User: A tyrosine sits in a loop just ahead of an exposed strand on my target, an HTH LytTR-type domain-containing protein from a Bacteroidales bacterium.

The target: MKNEDHFDINYFANCGKIVYCEADGSYSDIIFLNGKKHKISKNLIQISMHLPRDVFFRCHRSFLINTFRITGFDIINRTILLDGKYEVPISSGKLKKIDCKISEFTKYKIINMIRQEHDI

The starting 66-residue minibinder: SEHIIAKFRAAFTVADALDAGAEEVNISVYDENGKLVIKKNFKAKEYPIKNPEEGPNIYDLLKKLQ

Structure prediction before any mutation:
């Protein structure tokens, strides 16, 4: 594969838009909030080295997820909901660790107040 | 390193608001005991979005949250 297959600071700088990454043979797909896929010639280990380890989690051999984008999980079926619409599997050996990460996120309460331009 | 998860959550929250067109975002983060650990203001003019599909630069937001 060639120069189109680079991973650099731009992915880290914009990692908040990433929902998850999925292994696809010698490639990986990066799925963004807008639903677009970006295919790169890197495996999930290589991708994960350039992303914040406190945020991204390898929940399955084929999936690396943004834990901030988790919107639910089904412990019985061992799946995680992301962005309200993507469903990805969790390896059974990862269940306790993902539970710990979710607990770390939920111990903080965030309040945001937004101002936008108003005609009146 | 302290409250690093809270800083990322705040950064992603601010980024999402700026992507949605907010001109200003005030963010407050409280720990599990109700203690305020982060309080910051972000103005959209200071965090330009170069590519709409990428949104604002998370690295720049995190620098203000340190």
């Amino acid at each position: 594969m060639k120069n189109e297959d680079h991973f650099d600071i731009n992915y880290f700088a914009n990692c908040g838009k990433i929902v998850y990454c999925e292994a696809d043979g010698s490639y990986s797909d990066i799925i963004f909030l807008n639903g677009k896929k970006h295919k790169i010639s890197k495996n999930l280990i290589q991708i994960s080295m350039h992303l914040p380890r406190d945020v991204f989690f390898r929940c399955h051999r084929s999936f690396l997820i943004n834990t901030f984008r988790i919107t639910g999980f089904d412990i019985i079926n061992r799946t995680i909901l992301l962005d309200g619409k993507y469903e990805v599997p969790i390896s059974s050996g990862k269940l306790k660790k993902i539970d710990c990460k979710i607990s770390e996120f939920t111990k903080y309460k965030i309040i945001n107040m937004i101002r936008q331009e108003h005609d009146i | 390193s302290e409250h690093i998860i809270a800083k990322f959550r705040a950064a992603f929250t601010v980024a999402d608001a700026l992507d949605a067109g907010a001109e200003e975002v005030n963010i407050s983060v409280y720990d599990e005991n109700g203690k305020l650990v982060i309080k910051k203001n972000f103005k959209a003019k200071e965090y330009p979005i170069k590519n709409p599909e990428e949104g604002p630069n998370i690295y720049d937001l995190l620098k203000k949250l340190q």

How do they meet?

Expert: That tyrosine, target Tyr108, lies between the binder's first helix and first strand, which pairs with the target's strand. All structures and binding changes here are computed predictions, with nothing measured in a lab.

User: Are the binder swaps I5T and Y30S likely to hurt the interaction?

Expert: Yes, the predicted loss is large, and no reliable pose emerges. Binder Ile5, in the first helix, rests against target Asp54 and Phe105, while binder Tyr30 pairs its backbone with target Lys109. Smaller, polar side chains may bury too little, but either swap could be responsible.

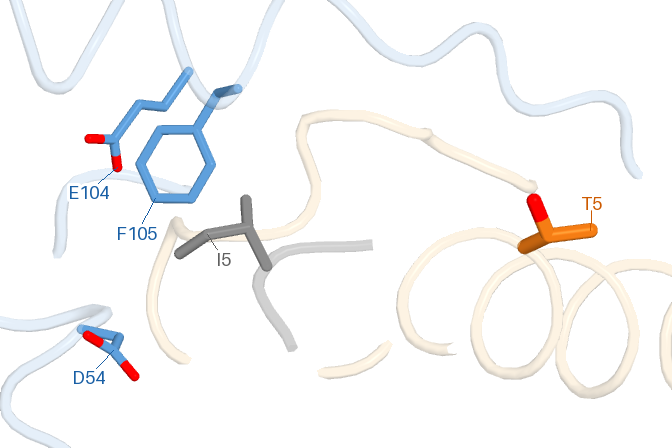
I5T overlaid on the earlier pose near target Asp54, Glu104 and Phe105, with the old side chain gray, the new orange and target residues blue. The close-ups each come from a single predicted structure, whose polar contacts are dashed; the text goes by what most predictions agree on, which may be fewer bonds.

User: Sort I5F with V29I: stronger binder, weaker, or no change?

Expert: Weaker, as predicted. Binder Phe5 additionally reaches target Lys101 and Glu104, and Ile29 on the binder's strand still meets target Tyr108 and Ile110. However, binder Glu32 and Val37 lose target Lys107 and Tyr108 respectively, so extra bulk may unsettle the fit.

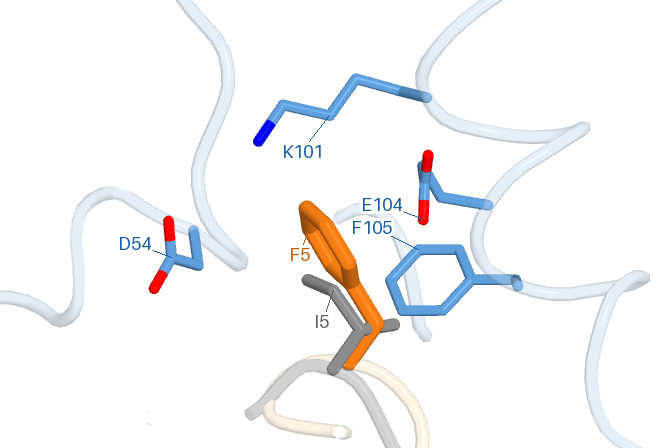
I5F beside target Asp54, Lys101, Glu104 and Phe105.

User: Would G55K be an upgrade?

Expert: No, a predicted downgrade. Either residue in this binder loop only grazes target Asn14 and Lys17, but binder Glu53 loses its salt bridge to target Lys36. The loop may need glycine's flexibility, or tolerate positive charge poorly near those lysines.

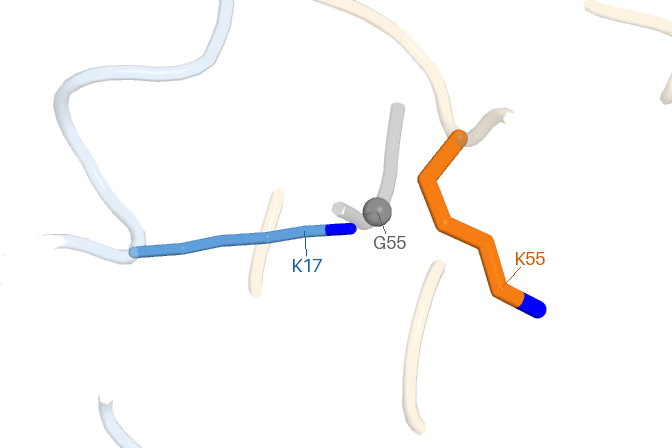
G55K near target Lys17.

User: Consider A10N with I58V. Does that raise, lower or preserve binding?

Expert: It lowers predicted binding sharply, leaving no dependable pose. Binder Ala10 only skims target Ile110, while Ile58, in the binder's second helix, sits against target Ala13 with a backbone hydrogen bond. Asparagine and valine both suit helices less well, a possible cause.

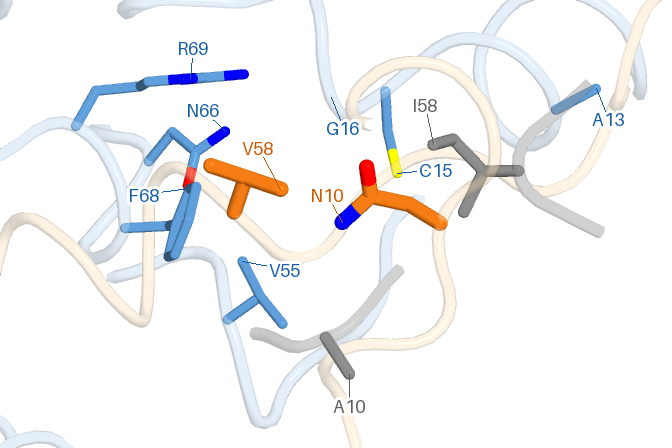
I58V and A10N overlaid on the earlier pose, with target Ala13, Cys15, Val55 and Phe68.

User: After S28E, does the binder attach better?

Expert: No, it is predicted to attach about as before. This strand position hydrogen-bonds to target Ile111 through its backbone, which glutamate does equally well. The starting sequence remains the working design.

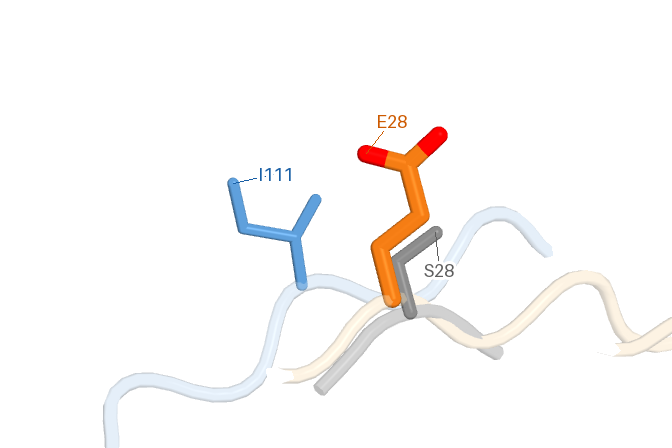
S28E beside target Ile111.

User: Is Y59F likely to hurt?

Expert: Yes, predicted binding falls. Tyr59, in the binder's second helix, lies against target Phe12, whereas phenylalanine meets target Ala13 instead. The hydroxyl may help position the ring.

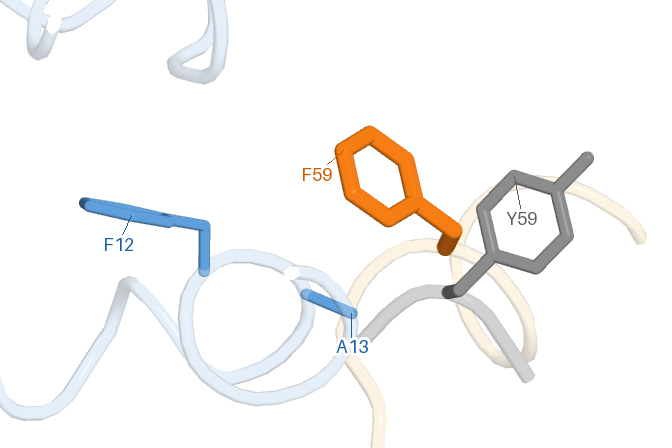
Y59F with target Phe12 and Ala13.

User: Where do F12R and Y30V fall: stronger, weaker or unchanged?

Expert: The mutant is predicted to be far weaker, with no trustworthy pose. The binder's helical Phe12 nestles among target Cys15, Gly16, Val55 and Phe68, a largely nonpolar pocket ill suited to arginine's charge. Losing the strand's Tyr30 ring could also contribute.

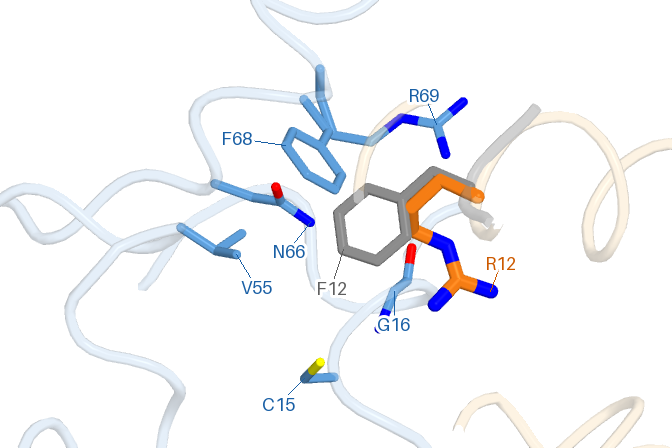
F12R among target Cys15, Gly16, Val55 and Phe68.

User: Suppose G21K and E23G go in. An upgrade?

Expert: No, a large predicted downgrade, and the pose becomes uncertain. Binder Glu23 begins the strand pairing at target Arg115. Glycine there removes a negative charge near target Glu117 but may loosen the strand, while replacing Gly21 may strain the preceding binder loop.

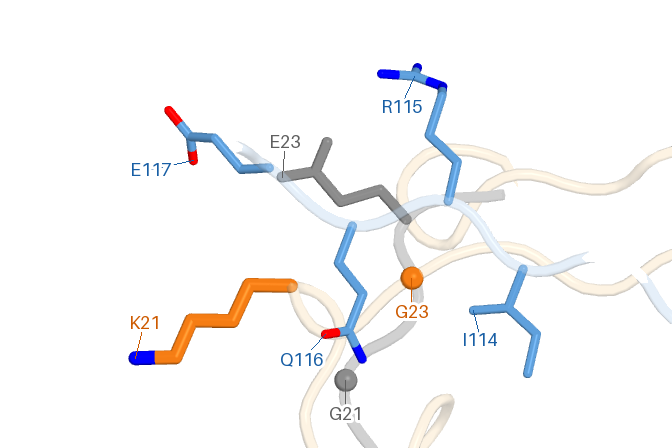
E23G and G21K overlaid on the earlier pose near target Ile114, Arg115, Gln116 and Glu117.

User: Do N26D and P56V raise, lower or preserve binding?

Expert: They raise predicted binding, and this mutant becomes the working design. Binder Asp26 keeps the strand's backbone bond to target Met113. In the binder loop, Val56 brushes target Asn14 where proline brushed Ala13, and binder Glu54 shifts from target Asn14 to Asn10. These small changes don't clearly explain the gain.

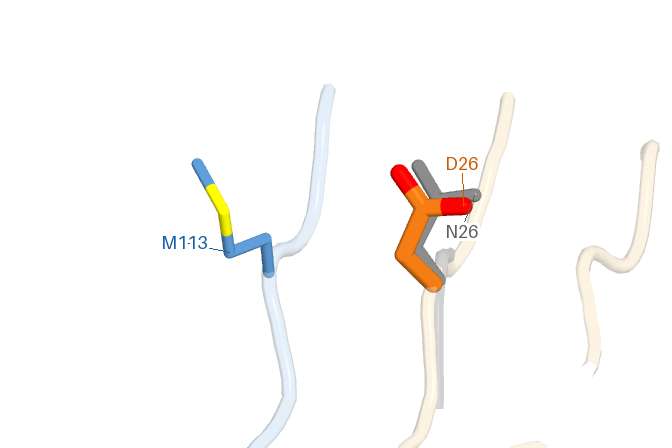
N26D beside target Met113.

User: Does it attach better with F8R and D19Q?

Expert: No, less well in the prediction. Arg8, in the binder's first helix, gains a salt bridge to target Asp54 but loses phenylalanine's contact with target Pro52. Binder Gln19 still touches target Lys17, without aspartate's salt bridge. The new charge pair apparently doesn't compensate.

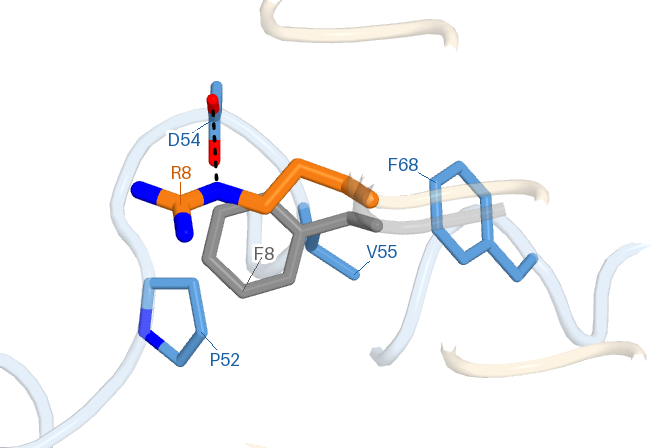
F8R among target Pro52, Asp54, Val55 and Phe68.

User: Would F8I with E54S hurt?

Expert: Yes, it likely does, by the prediction. Binder Ile8 keeps target Val55 and Phe68 but also misses Pro52, hinting that the ring's shape matters. The binder's loop changes too, with Ser54 meeting target Phe12 instead of Asn10, so the cause is unresolved.

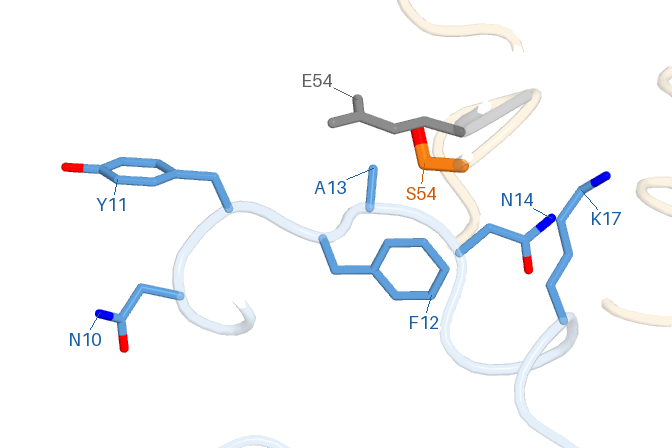
E54S near target Asn10, Phe12 and Asn14.

User: Is R9V a stronger binder, a weaker one, or neither?

Expert: A stronger one in the prediction, and the new working design. The binder's helical Arg9 lies against target Phe68, Phe105 and Ile110 and hydrogen-bonds to the backbone of target Phe105 and Tyr108. Valine gives up those bonds but keeps the nonpolar contacts. Sparing this greasy patch a buried charge plausibly outweighs the loss.

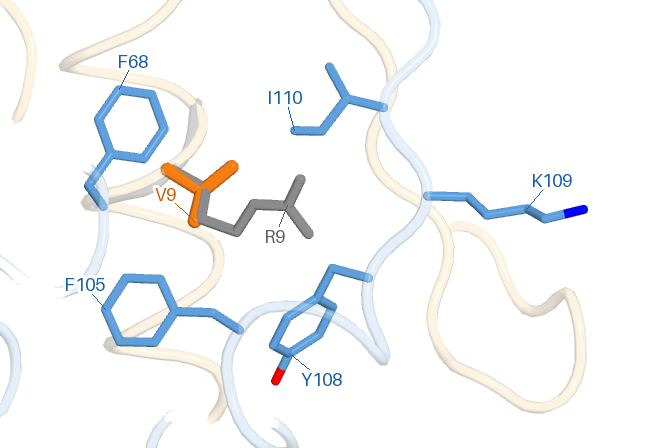
R9V among target Phe68, Phe105, Tyr108 and Ile110.

User: Would going back with D26N be an upgrade?

Expert: No, more of a predicted wash, so binder Asp26 stays. The backbone bond to target Met113 holds either way. That suggests P56V supplied the earlier gain, although binder Val9 is now present too.

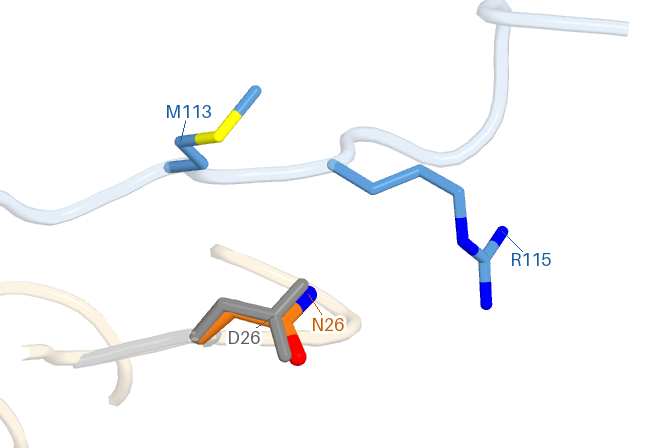
D26N near target Met113 and Arg115.

User: Consider D16Q with D31W. Is binding raised, lowered or preserved?

Expert: Greatly lowered in the prediction, with no convincing pose. The binder's helical Asp16 forms a salt bridge with target Arg69 that neutral glutamine cannot replace. Tryptophan may also crowd the binder loop where Asp31 meets target Tyr108.

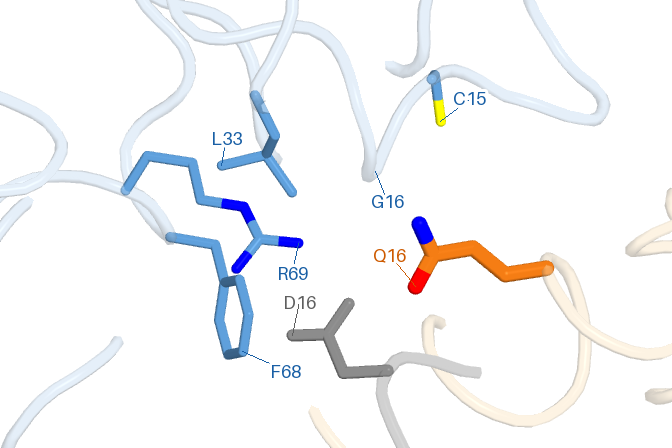
D16Q overlaid on the earlier pose near target Phe68 and Arg69.

User: After I5Y and D19N, does it attach better?

Expert: No, it is predicted to attach far less well. Binder Tyr5 keeps target Glu104 and Phe105 but trades Tyr108 for Asp54, while binder Asn19 loses the salt bridge to target Lys17. Poorer fit, lost charge or both may be responsible.

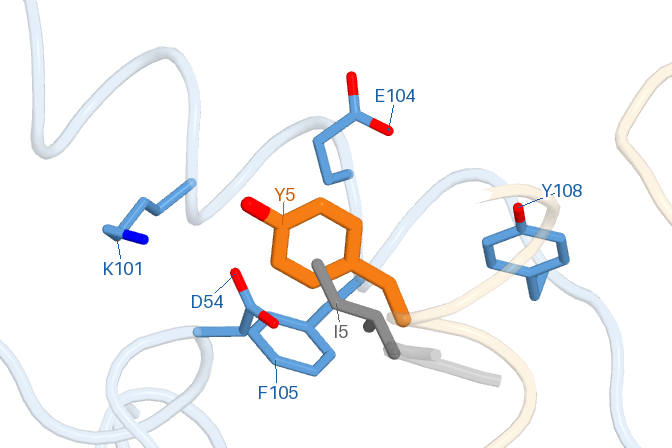
I5Y among target Asp54, Glu104, Phe105 and Tyr108.

User: Is A20K likely to hurt?

Expert: No, the predicted interaction stays about the same. At the end of the binder's first helix, either residue only skirts target Gln116, so lysine probably faces solvent. It isn't carried forward.

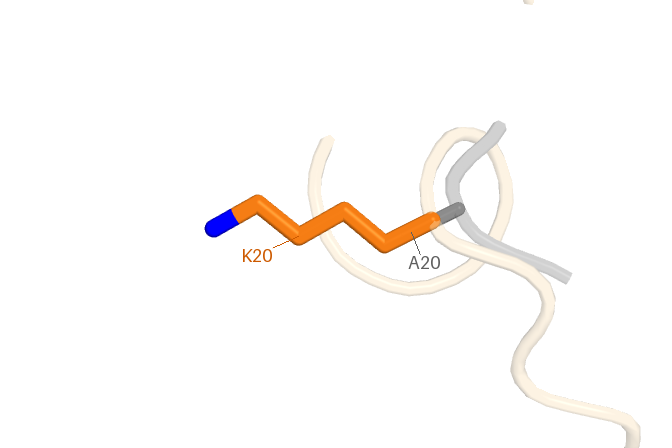
A20K, with no target residue close enough to draw.

User: Sort F12S with E54R: stronger, weaker or unchanged?

Expert: Far weaker by prediction, without a credible pose. Serine would leave the pocket around binder Phe12 largely empty, and arginine reverses the binder loop's charge beside target Asn14, near Lys17. Either could be costly.

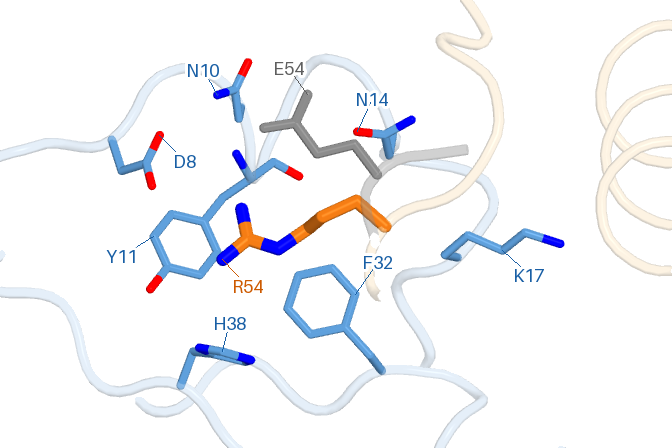
E54R near target Asn10, Asn14 and Lys17.

User: Suppose H3M goes in. An upgrade?

Expert: No, predicted binding holds about level. Near the binder's N-terminus, methionine loses histidine's hydrogen bond to target Tyr108, but binder Glu2 gains a backbone bond there, perhaps compensating. The working design keeps His3.

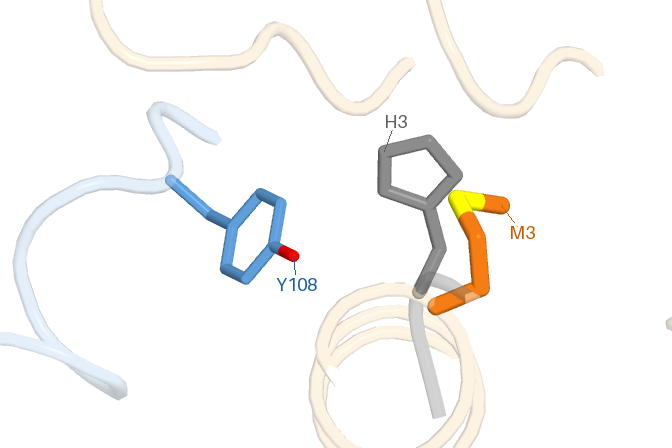
H3M beside target Tyr108.

User: Which design comes out best, and what does this target want?

Expert: The best carries R9V, N26D and P56V, with a confidently modelled interface and far better predicted binding than the start: SEHIIAKFVAAFTVADALDAGAEEVDISVYDENGKLVIKKNFKAKEYPIKNPEEGVNIYDLLKKLQ

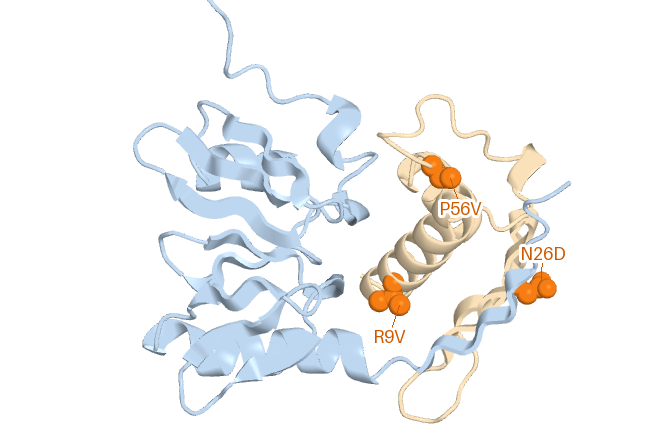
The whole final complex, target pale blue and binder pale orange, with side chains that differ from the start as orange spheres.

The predictions favor a nonpolar helix face: binder Val9 against target Phe68, Phe105 and Ile110, Ile5 by target Phe105 and Tyr108, and the rings of binder Phe8 and Phe12 around target Val55. Binder Asp16 and Asp19 supply negative charges for target Arg69 and Lys17. Apart from Val9, these preferences rest on contacts and paired swaps.

They also favor a binder strand paired along target Lys109 to Arg115, with some side-chain freedom at binder positions 26 and 28. Binder Gly55 and probably Val56 suit the loop, and binder Tyr59 suits target Phe12. They argue against charged or small polar residues on the nonpolar face, rings at binder position 5, neutralizing the helix's aspartates and adding positive charge to that loop.